The target was the Thoeris protein ThsB TIR-like domain-containing protein.

Target sequence: MPKLRIYNLFISHSWRYSGEYNRLVNLLNNAPYFWWRNYSCPQHDPAVDPDSEVGRRTLTRELMNQIRPVHCVIVLSGLYVAYSYWIQKEIDIALSFGKPIIGVKPLGSERVPRMIQEVAREIVGWRTDSIISAIRRHSL

Starting binder sequence: MTKREEFEYRKANFQKAIRAYIEYKAAGNSEDSPEGIRLWKQVVKTLRKMYKAEAEMKAEEAQ

Structure prediction before any mutation:
């Protein structure tokens, strides 16, 4: 019998829209008997400069507010290489709040960054049942 | 010590380690310095011990 709960999730991604993020969201939305809330959609002013000190503080505060209520953080391992500063920040925040981290390998991904290997509770391939089972096993 | 008490002990050690690492970087220090590397190794070490203790606690409580 599946658990009757709603999973609050943060999916690690760049500040920019990514196709792999959308594919994961669609996968989770289509999973049977699985209810979740997406805490990954930041609402920042487009004028915020992510390279300024004020901008970095603002975006970090937004990340903290998004991650604080979640049961689990999902890291798409393929994005880590391309956008490492803010993905590393997301991992640091998740660890500081004691949030479990699950690594998900996108299709065609050949490597998992060492940091994700070190901190993830589990790393799964791109399969709906593998991803959902990992979320159920490790969520707070 | 019970399995739950062991888990709580290991969790506290991890929380101390990650806090120290984040504070070190927030002070403007490099994560690639010898101390940054040492602090990260402590994060990973304490995290792995916490994961092991948690698994043992859950196995005991699932009986």

None of the binders described here was made or assayed; all structures and effects on binding are predictions.

## Round 1: positions 18 and 21

The predicted effect of p.Ile18Arg + p.Tyr21Leu on binding was strongly detrimental relative to the starting design, which remained the reference. In the binder's first helix, Ile18 had rested against target Leu95 and Ser96, while Tyr21 grazed target Asp92. The variant could not be placed reliably. A charge beside the target's leucine may have been unfavorable, but neither substitution was isolated.

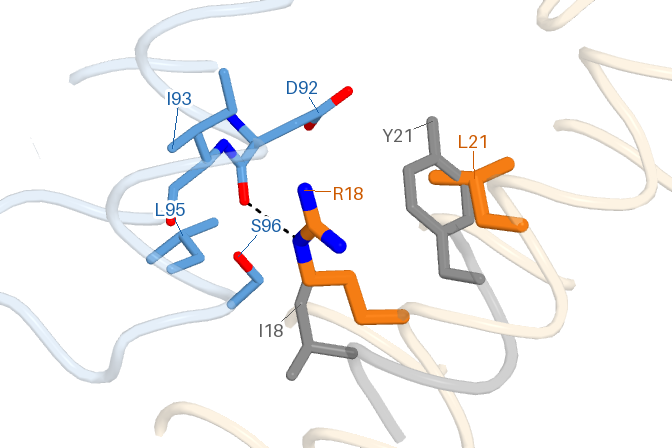
The p.Ile18Arg + p.Tyr21Leu substitutions near target Asp92, Leu95 and Ser96, with old side chains gray, new ones orange and target residues blue. Dashes in these pictures mark polar contacts in a single prediction; the text counts only contacts that most of the models share.

## Round 2: positions 26 and 31

The p.Ala26Asp + p.Glu31Gln variant was predicted to be a better binder than the reference, and replaced it. Whereas Ala26 had lacked a stable partner, Asp26 formed a salt bridge with target Lys89. In the binder's loop, Gln31 turned a marginal contact with target Gln88 into a hydrogen bond. Either polar interaction could have contributed.

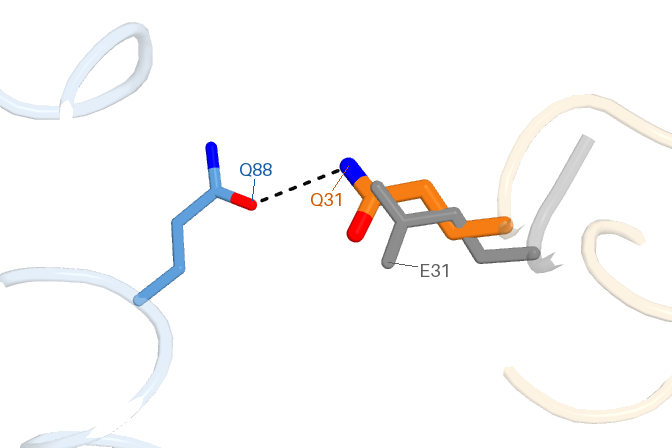
The p.Glu31Gln substitution beside target Gln88.

## Round 3: positions 18, 51 and 54

In the model, p.Ile18Met + p.Tyr51Phe + p.Glu54Gln seemed to diminish affinity. Met18 lay against target Asp92 and Leu95, leaving Ser96. On the binder's second helix, Phe51 lacked the hydroxyl that had bonded to the backbone of target Val119, and Gln54 reduced a salt bridge with target Arg121 to a hydrogen bond. Weaker polar anchoring was a plausible cause.

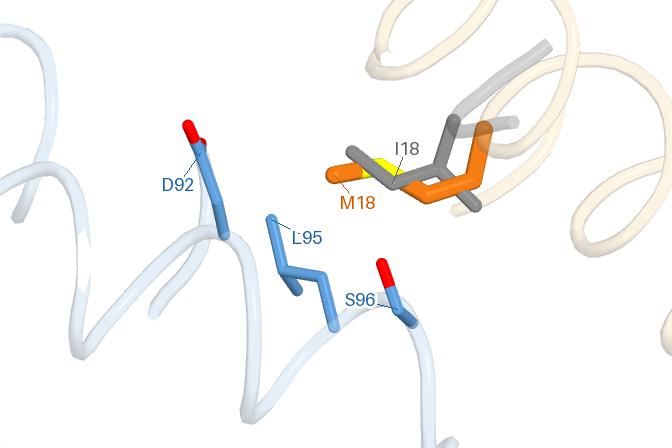
The p.Ile18Met substitution with target Asp92, Leu95 and Ser96.

## Round 4: positions 18, 25 and 54

The computed effect of p.Ile18Tyr + p.Lys25Arg + p.Glu54Tyr on binding was severely detrimental. Lys25 and Glu54 had formed salt bridges with target Asp92 and Arg121, respectively. No dependable binding mode emerged, so crowding by Tyr18 and disrupted charge pairing remained conjectures.

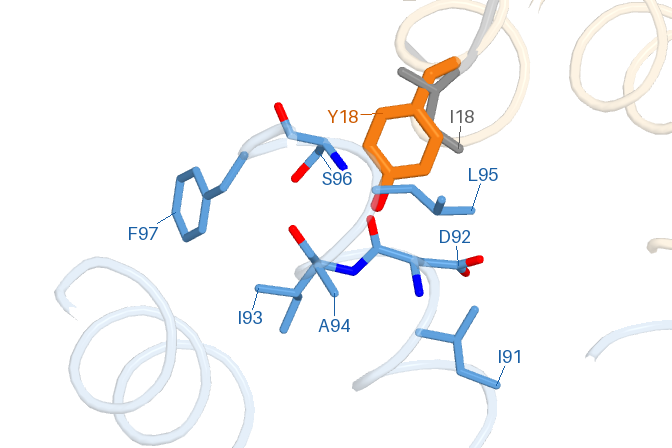
The p.Ile18Tyr substitution, superimposed on the earlier design's pose, with target residues Ile91 to Phe97.

## Round 5: position 22

The p.Ile22Glu variant was predicted to be a far worse binder than the reference. Ile22, in the first helix, had leaned on target Asp92. Glutamate kept that contact and hydrogen-bonded to target Ser96, but brought its negative charge close to the aspartate's. Repulsion probably outweighed the new bond.

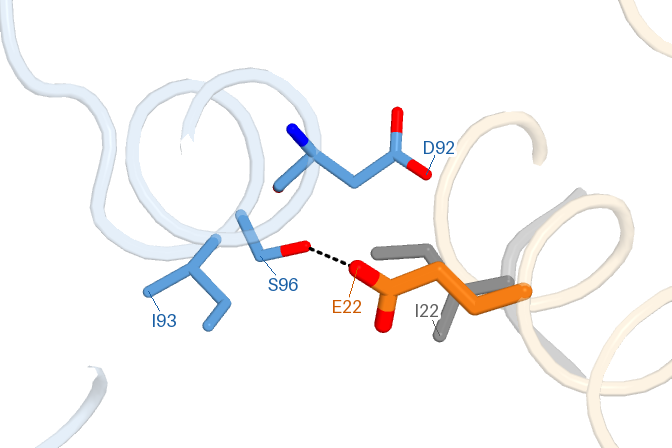
The p.Ile22Glu substitution with target Asp92, Ile93 and Ser96.

## Round 6: position 21

The p.Tyr21Lys substitution seemed to leave predicted affinity intact and was not retained. Lys21 formed a salt bridge with target Asp92, which tyrosine had only brushed, and binder Leu47 gained contact with target Leu95. However, binder Lys25 lost its own bridge to that aspartate, and Gln31 its bond to target Gln88. One lysine apparently just took over from the other.

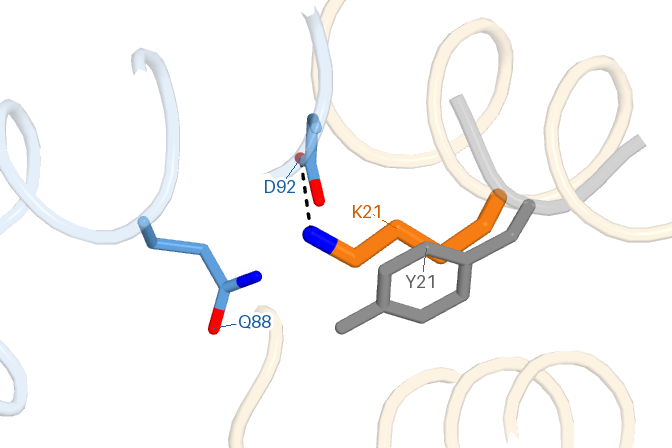
The p.Tyr21Lys substitution beside target Gln88 and Asp92.

## Round 7: positions 18, 26 and 48

The modelled effect of p.Ile18Tyr + p.Asp26Trp + p.Arg48Lys on binding was highly detrimental. The substitutions enlarged a side chain facing target Leu95, removed the acid paired with target Lys89, and altered a residue that scarcely reached target Glu118. Without a trustworthy complex, their contributions could not be distinguished.

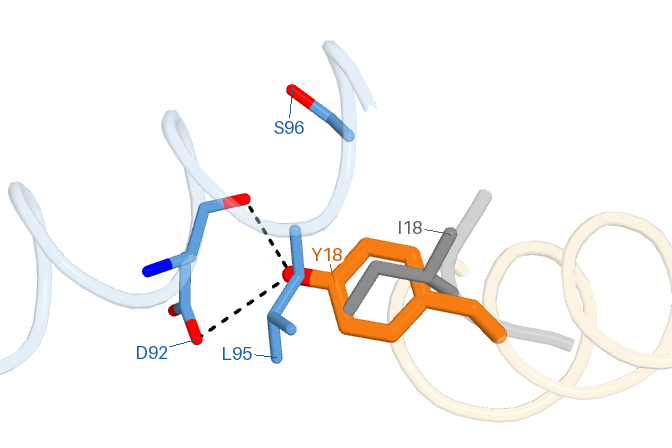
The p.Ile18Tyr substitution near target Asp92, Leu95 and Ser96.

## Round 8: positions 44 and 51

The p.Val44Ala + p.Tyr51Phe variant was computed to bind less well than the reference. On the second helix, Ala44 retained little of valine's packing against target Glu118. Phe51 still lay against target Arg121 but lost the hydrogen bond to the Val119 backbone. Both losses may have mattered.

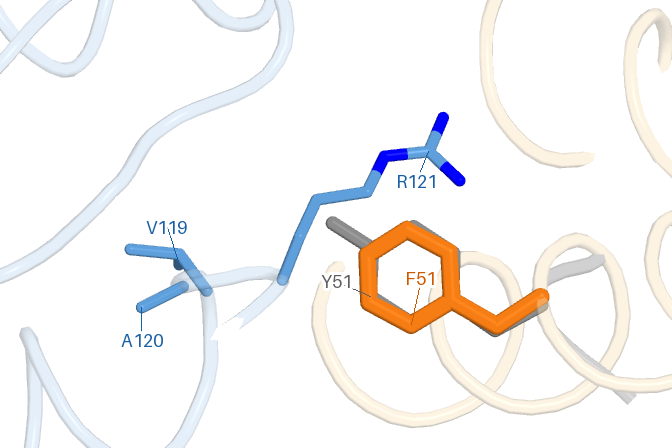
The p.Tyr51Phe substitution with target Val119, Ala120 and Arg121.

## Round 9: position 51

The p.Tyr51Trp substitution seemed to enhance predicted affinity and entered the reference. Tryptophan gave up tyrosine's backbone hydrogen bond but spread across target Val119, Ala120 and Arg121. The broader surface of the indole ring probably more than compensated for the missing bond.

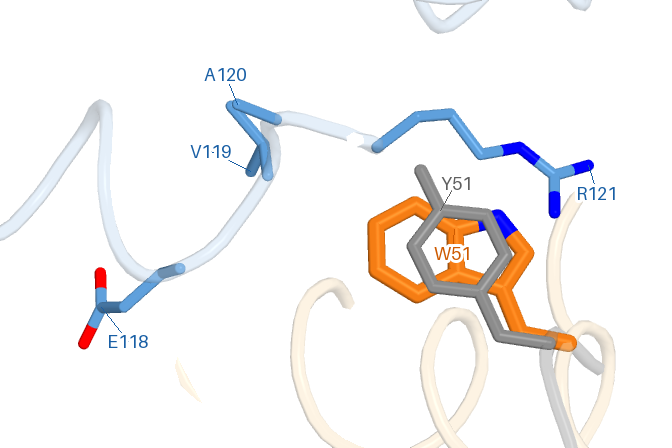
The p.Tyr51Trp substitution with target residues Glu118 to Arg121.

## Round 10: position 25

The predicted effect of p.Lys25Leu on binding was detrimental. Leucine could not maintain the salt bridge to target Asp92 and hardly reached it. Binder Tyr21 settled against that aspartate, while Gln31 lost its bond to target Gln88 and Trp51 its contact with target Ala120. Leaving the aspartate without a positive partner was the likely cost.

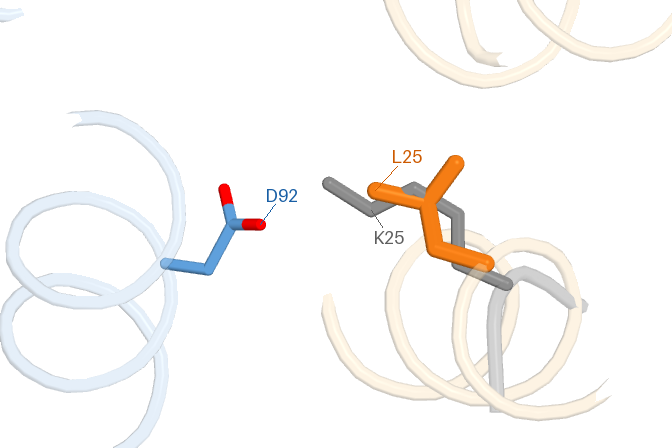
The p.Lys25Leu substitution beside target Asp92.

## Round 11: position 47

The p.Leu47Arg variant was modelled as a much poorer binder than the reference. Leu47, in the second helix, had made a hydrophobic contact with target Val119. The variant's position on the target was uncertain, but a long, charged side chain presumably suited this nonpolar patch badly.

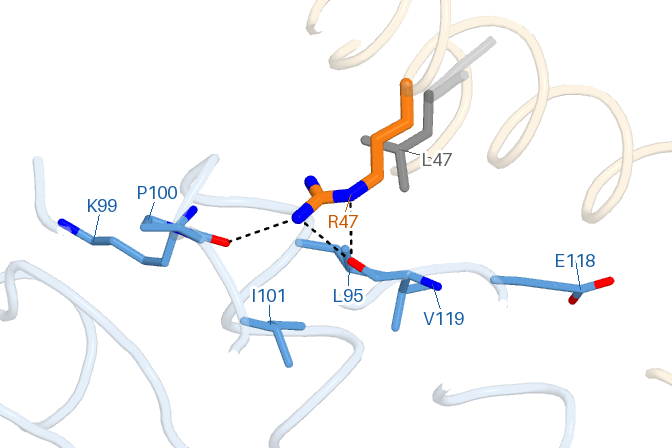
The p.Leu47Arg substitution among target residues including Leu95, Lys99, Glu118 and Val119.

## Round 12: position 42

The p.Gln42Ser substitution appeared to leave computed affinity essentially unchanged and was not kept. Neither side chain at this second-helix position engaged the target consistently, which probably explained the tolerance.

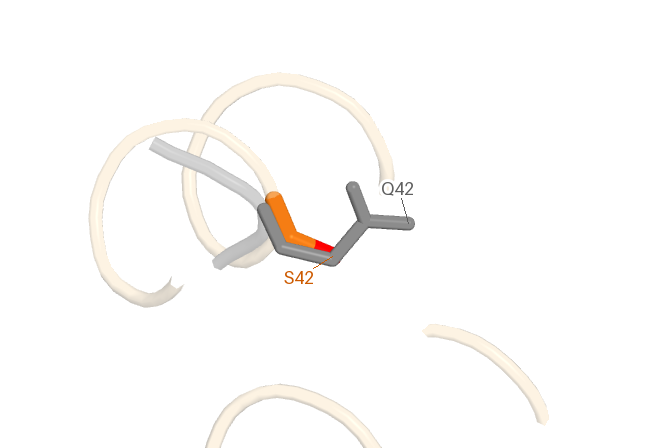
The p.Gln42Ser substitution, with no target residue near enough to be drawn.

## Round 13: positions 18, 43 and 48

The expected effect of p.Ile18Val + p.Val43Trp + p.Arg48Gln on binding was strongly detrimental. Ile18 had contacted target Leu95, Val43 had lightly touched it, and Arg48 had by now formed hydrogen bonds to the backbone of target Gln117 and Glu118. No reliable complex was obtained; disturbed packing around the target's leucine was one possible reason.

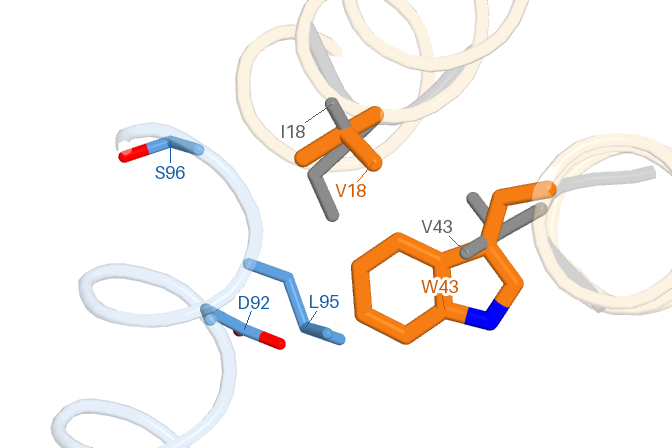
The p.Ile18Val + p.Val43Trp substitutions with target Asp92, Leu95 and Ser96.

## Round 14: positions 42, 48 and 51

The p.Gln42Ser + p.Arg48Lys + p.Trp51Arg variant was predicted to be about as good a binder as the reference, which was kept. Ser42 stayed out of the interface, and Lys48 lost arginine's bonds to the target backbone. Arg51 traded some of tryptophan's packing for a hydrogen bond to the backbone of target Val119, and lay against target Arg121 despite their like charges. The contacts did not readily explain the neutral result.

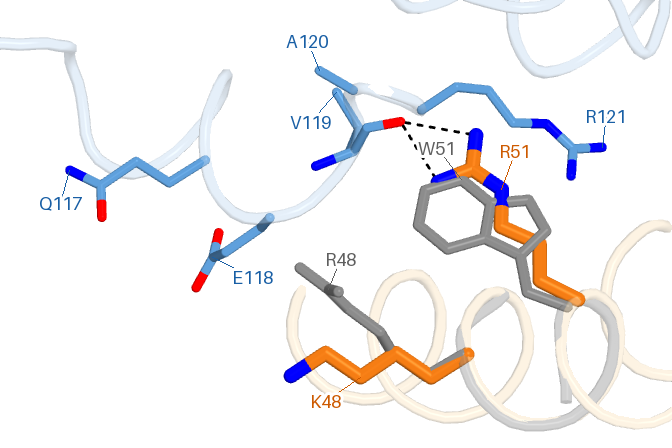
The p.Trp51Arg + p.Arg48Lys substitutions with target residues Gln117 to Arg121.

## Round 15: positions 21, 25 and 50

Together, p.Tyr21Lys + p.Lys25Leu + p.Met50Lys seemed to enhance modelled affinity, and all were carried into the reference. Lys21 took over the salt bridge to target Asp92. Leu25 nestled against target Tyr85, Gln88 and Lys89, its backbone hydrogen-bonding to the tyrosine. Lys50 merely skimmed target Gly98, where methionine had made no lasting contact.

The binder also shifted. Its Gln15 bonded to the backbone of target Ser96, Ile22 reached target Ile93, and Ile18 moved from target Leu95 to Asp92, while hydrogen bonds to target Gln88 and the Gln117 backbone were lost. Alone, Lys21 had been neutral and Leu25 detrimental in the predictions. Relocating the charge may therefore have freed position 25 for packing, although a contribution from Lys50 could not be excluded.

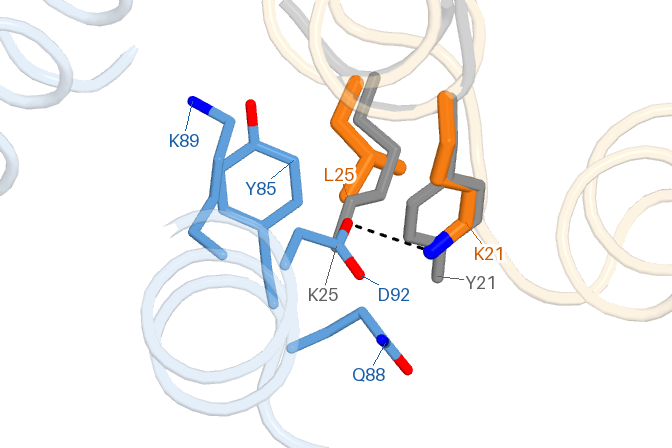
The p.Lys25Leu + p.Tyr21Lys substitutions with target Tyr85, Gln88, Lys89 and Asp92, the old binder superimposed on the new pose.

## Round 16: positions 26 and 51

The computed effect of p.Asp26Ala + p.Trp51Tyr on binding was detrimental. In the shifted pose, Asp26 had formed salt bridges with target Arg57 and Lys89 and hydrogen bonds with Thr60 and, through its backbone, Arg56. Alanine kept none of these. Tyr51 exchanged packing on target Val119 for a bond to its backbone. Among other changes, binder Glu23 lost a bridge to target Arg57, while Glu54 regained one to target Arg121. Either reversion could have been responsible.

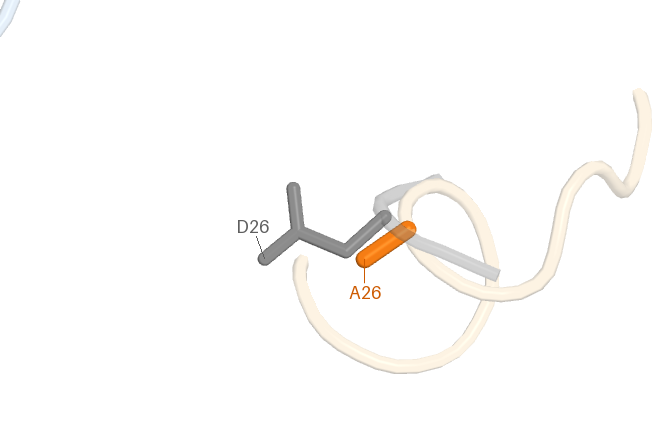
The p.Asp26Ala substitution, the old binder superimposed on the new pose, with no target residue near enough to be drawn.

## Round 17: position 21

The p.Lys21Tyr variant was predicted to be a far worse binder than the reference. Tyrosine touched target Asp92 but could not pair with its charge, and Leu25 offered no substitute. Binder Ile22 also lost target Ile93, and Glu23 its bridge to target Arg57, although Glu54 again paired with target Arg121. As in round 10, the aspartate appeared to need a positive partner.

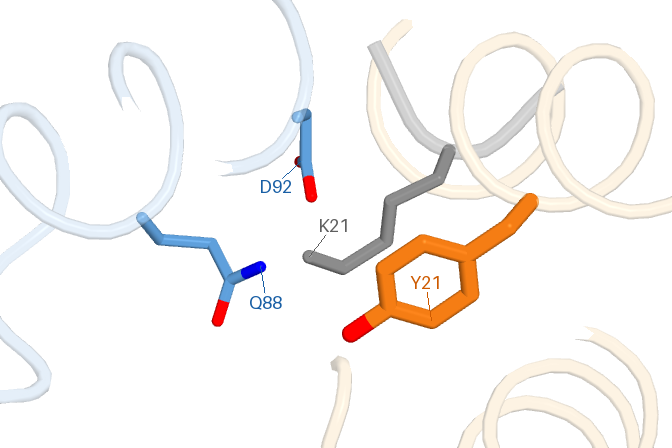
The p.Lys21Tyr substitution beside target Gln88 and Asp92.

## Round 18: positions 26 and 48

The p.Asp26Leu + p.Arg48Glu pair seemed to diminish predicted affinity. Leu26 stayed against target Arg56, Arg57 and Thr60 but forfeited the salt bridges to target Arg57 and Lys89 and the hydrogen bond to Thr60. Glu48 lost arginine's bond to the backbone of target Glu118. Packing may have been a poor replacement for charge pairing, but the substitutions were not separated.

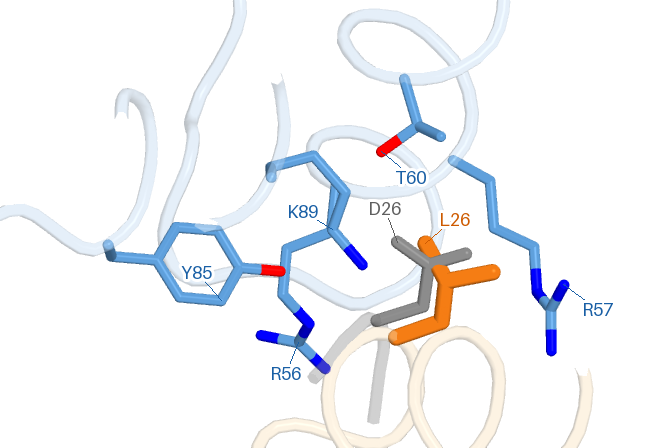
The p.Asp26Leu substitution with target Arg56, Arg57, Thr60, Tyr85 and Lys89.

## The final design and the target's preferences

The best design was that of round 15, which was predicted to bind far better than the start. It carried p.Tyr21Lys + p.Lys25Leu + p.Ala26Asp + p.Glu31Gln + p.Met50Lys + p.Tyr51Trp, and its interface was modelled with confidence.

Final binder sequence: MTKREEFEYRKANFQKAIRAKIEYLDAGNSQDSPEGIRLWKQVVKTLRKKWKAEAEMKAEEAQ

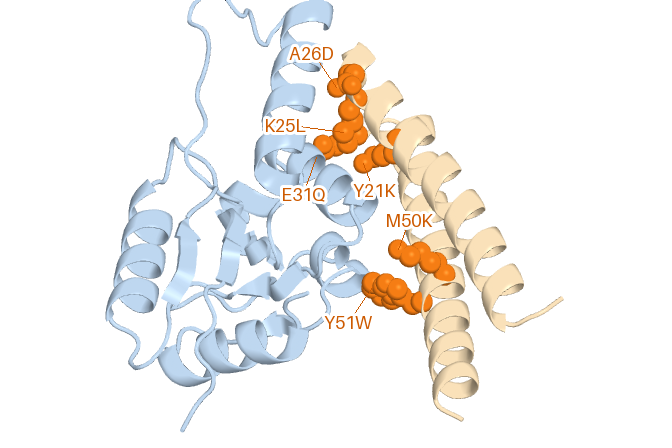
The whole final complex, with the target pale blue, the binder pale orange and side chains that differ from the start as orange spheres.

On the binder's first helix, the predictions favored complementary charges: a lysine paired with target Asp92, best placed at position 21 with leucine at 25, and an aspartate at 26 facing target Arg57 and Lys89. Ile18 and Ile22 supplied nonpolar packing, while Gln31 in the loop met target Gln88 and the Tyr83 backbone. Every variant that replaced Ile18 fared worse, though each also carried other substitutions.

On the second helix, they favored leucine at 47 against target Leu95 and Val119, and tryptophan over tyrosine at 51 against target Val119 and Arg121, although arginine at 51 was tolerated in one combination. Binder Phe14 and Trp40 also covered target Leu95 but were never varied, and Val44 lay against target Glu118. The predictions argued most clearly against an acid at binder position 22, an arginine at 47, and leaving target Asp92 without a positive partner.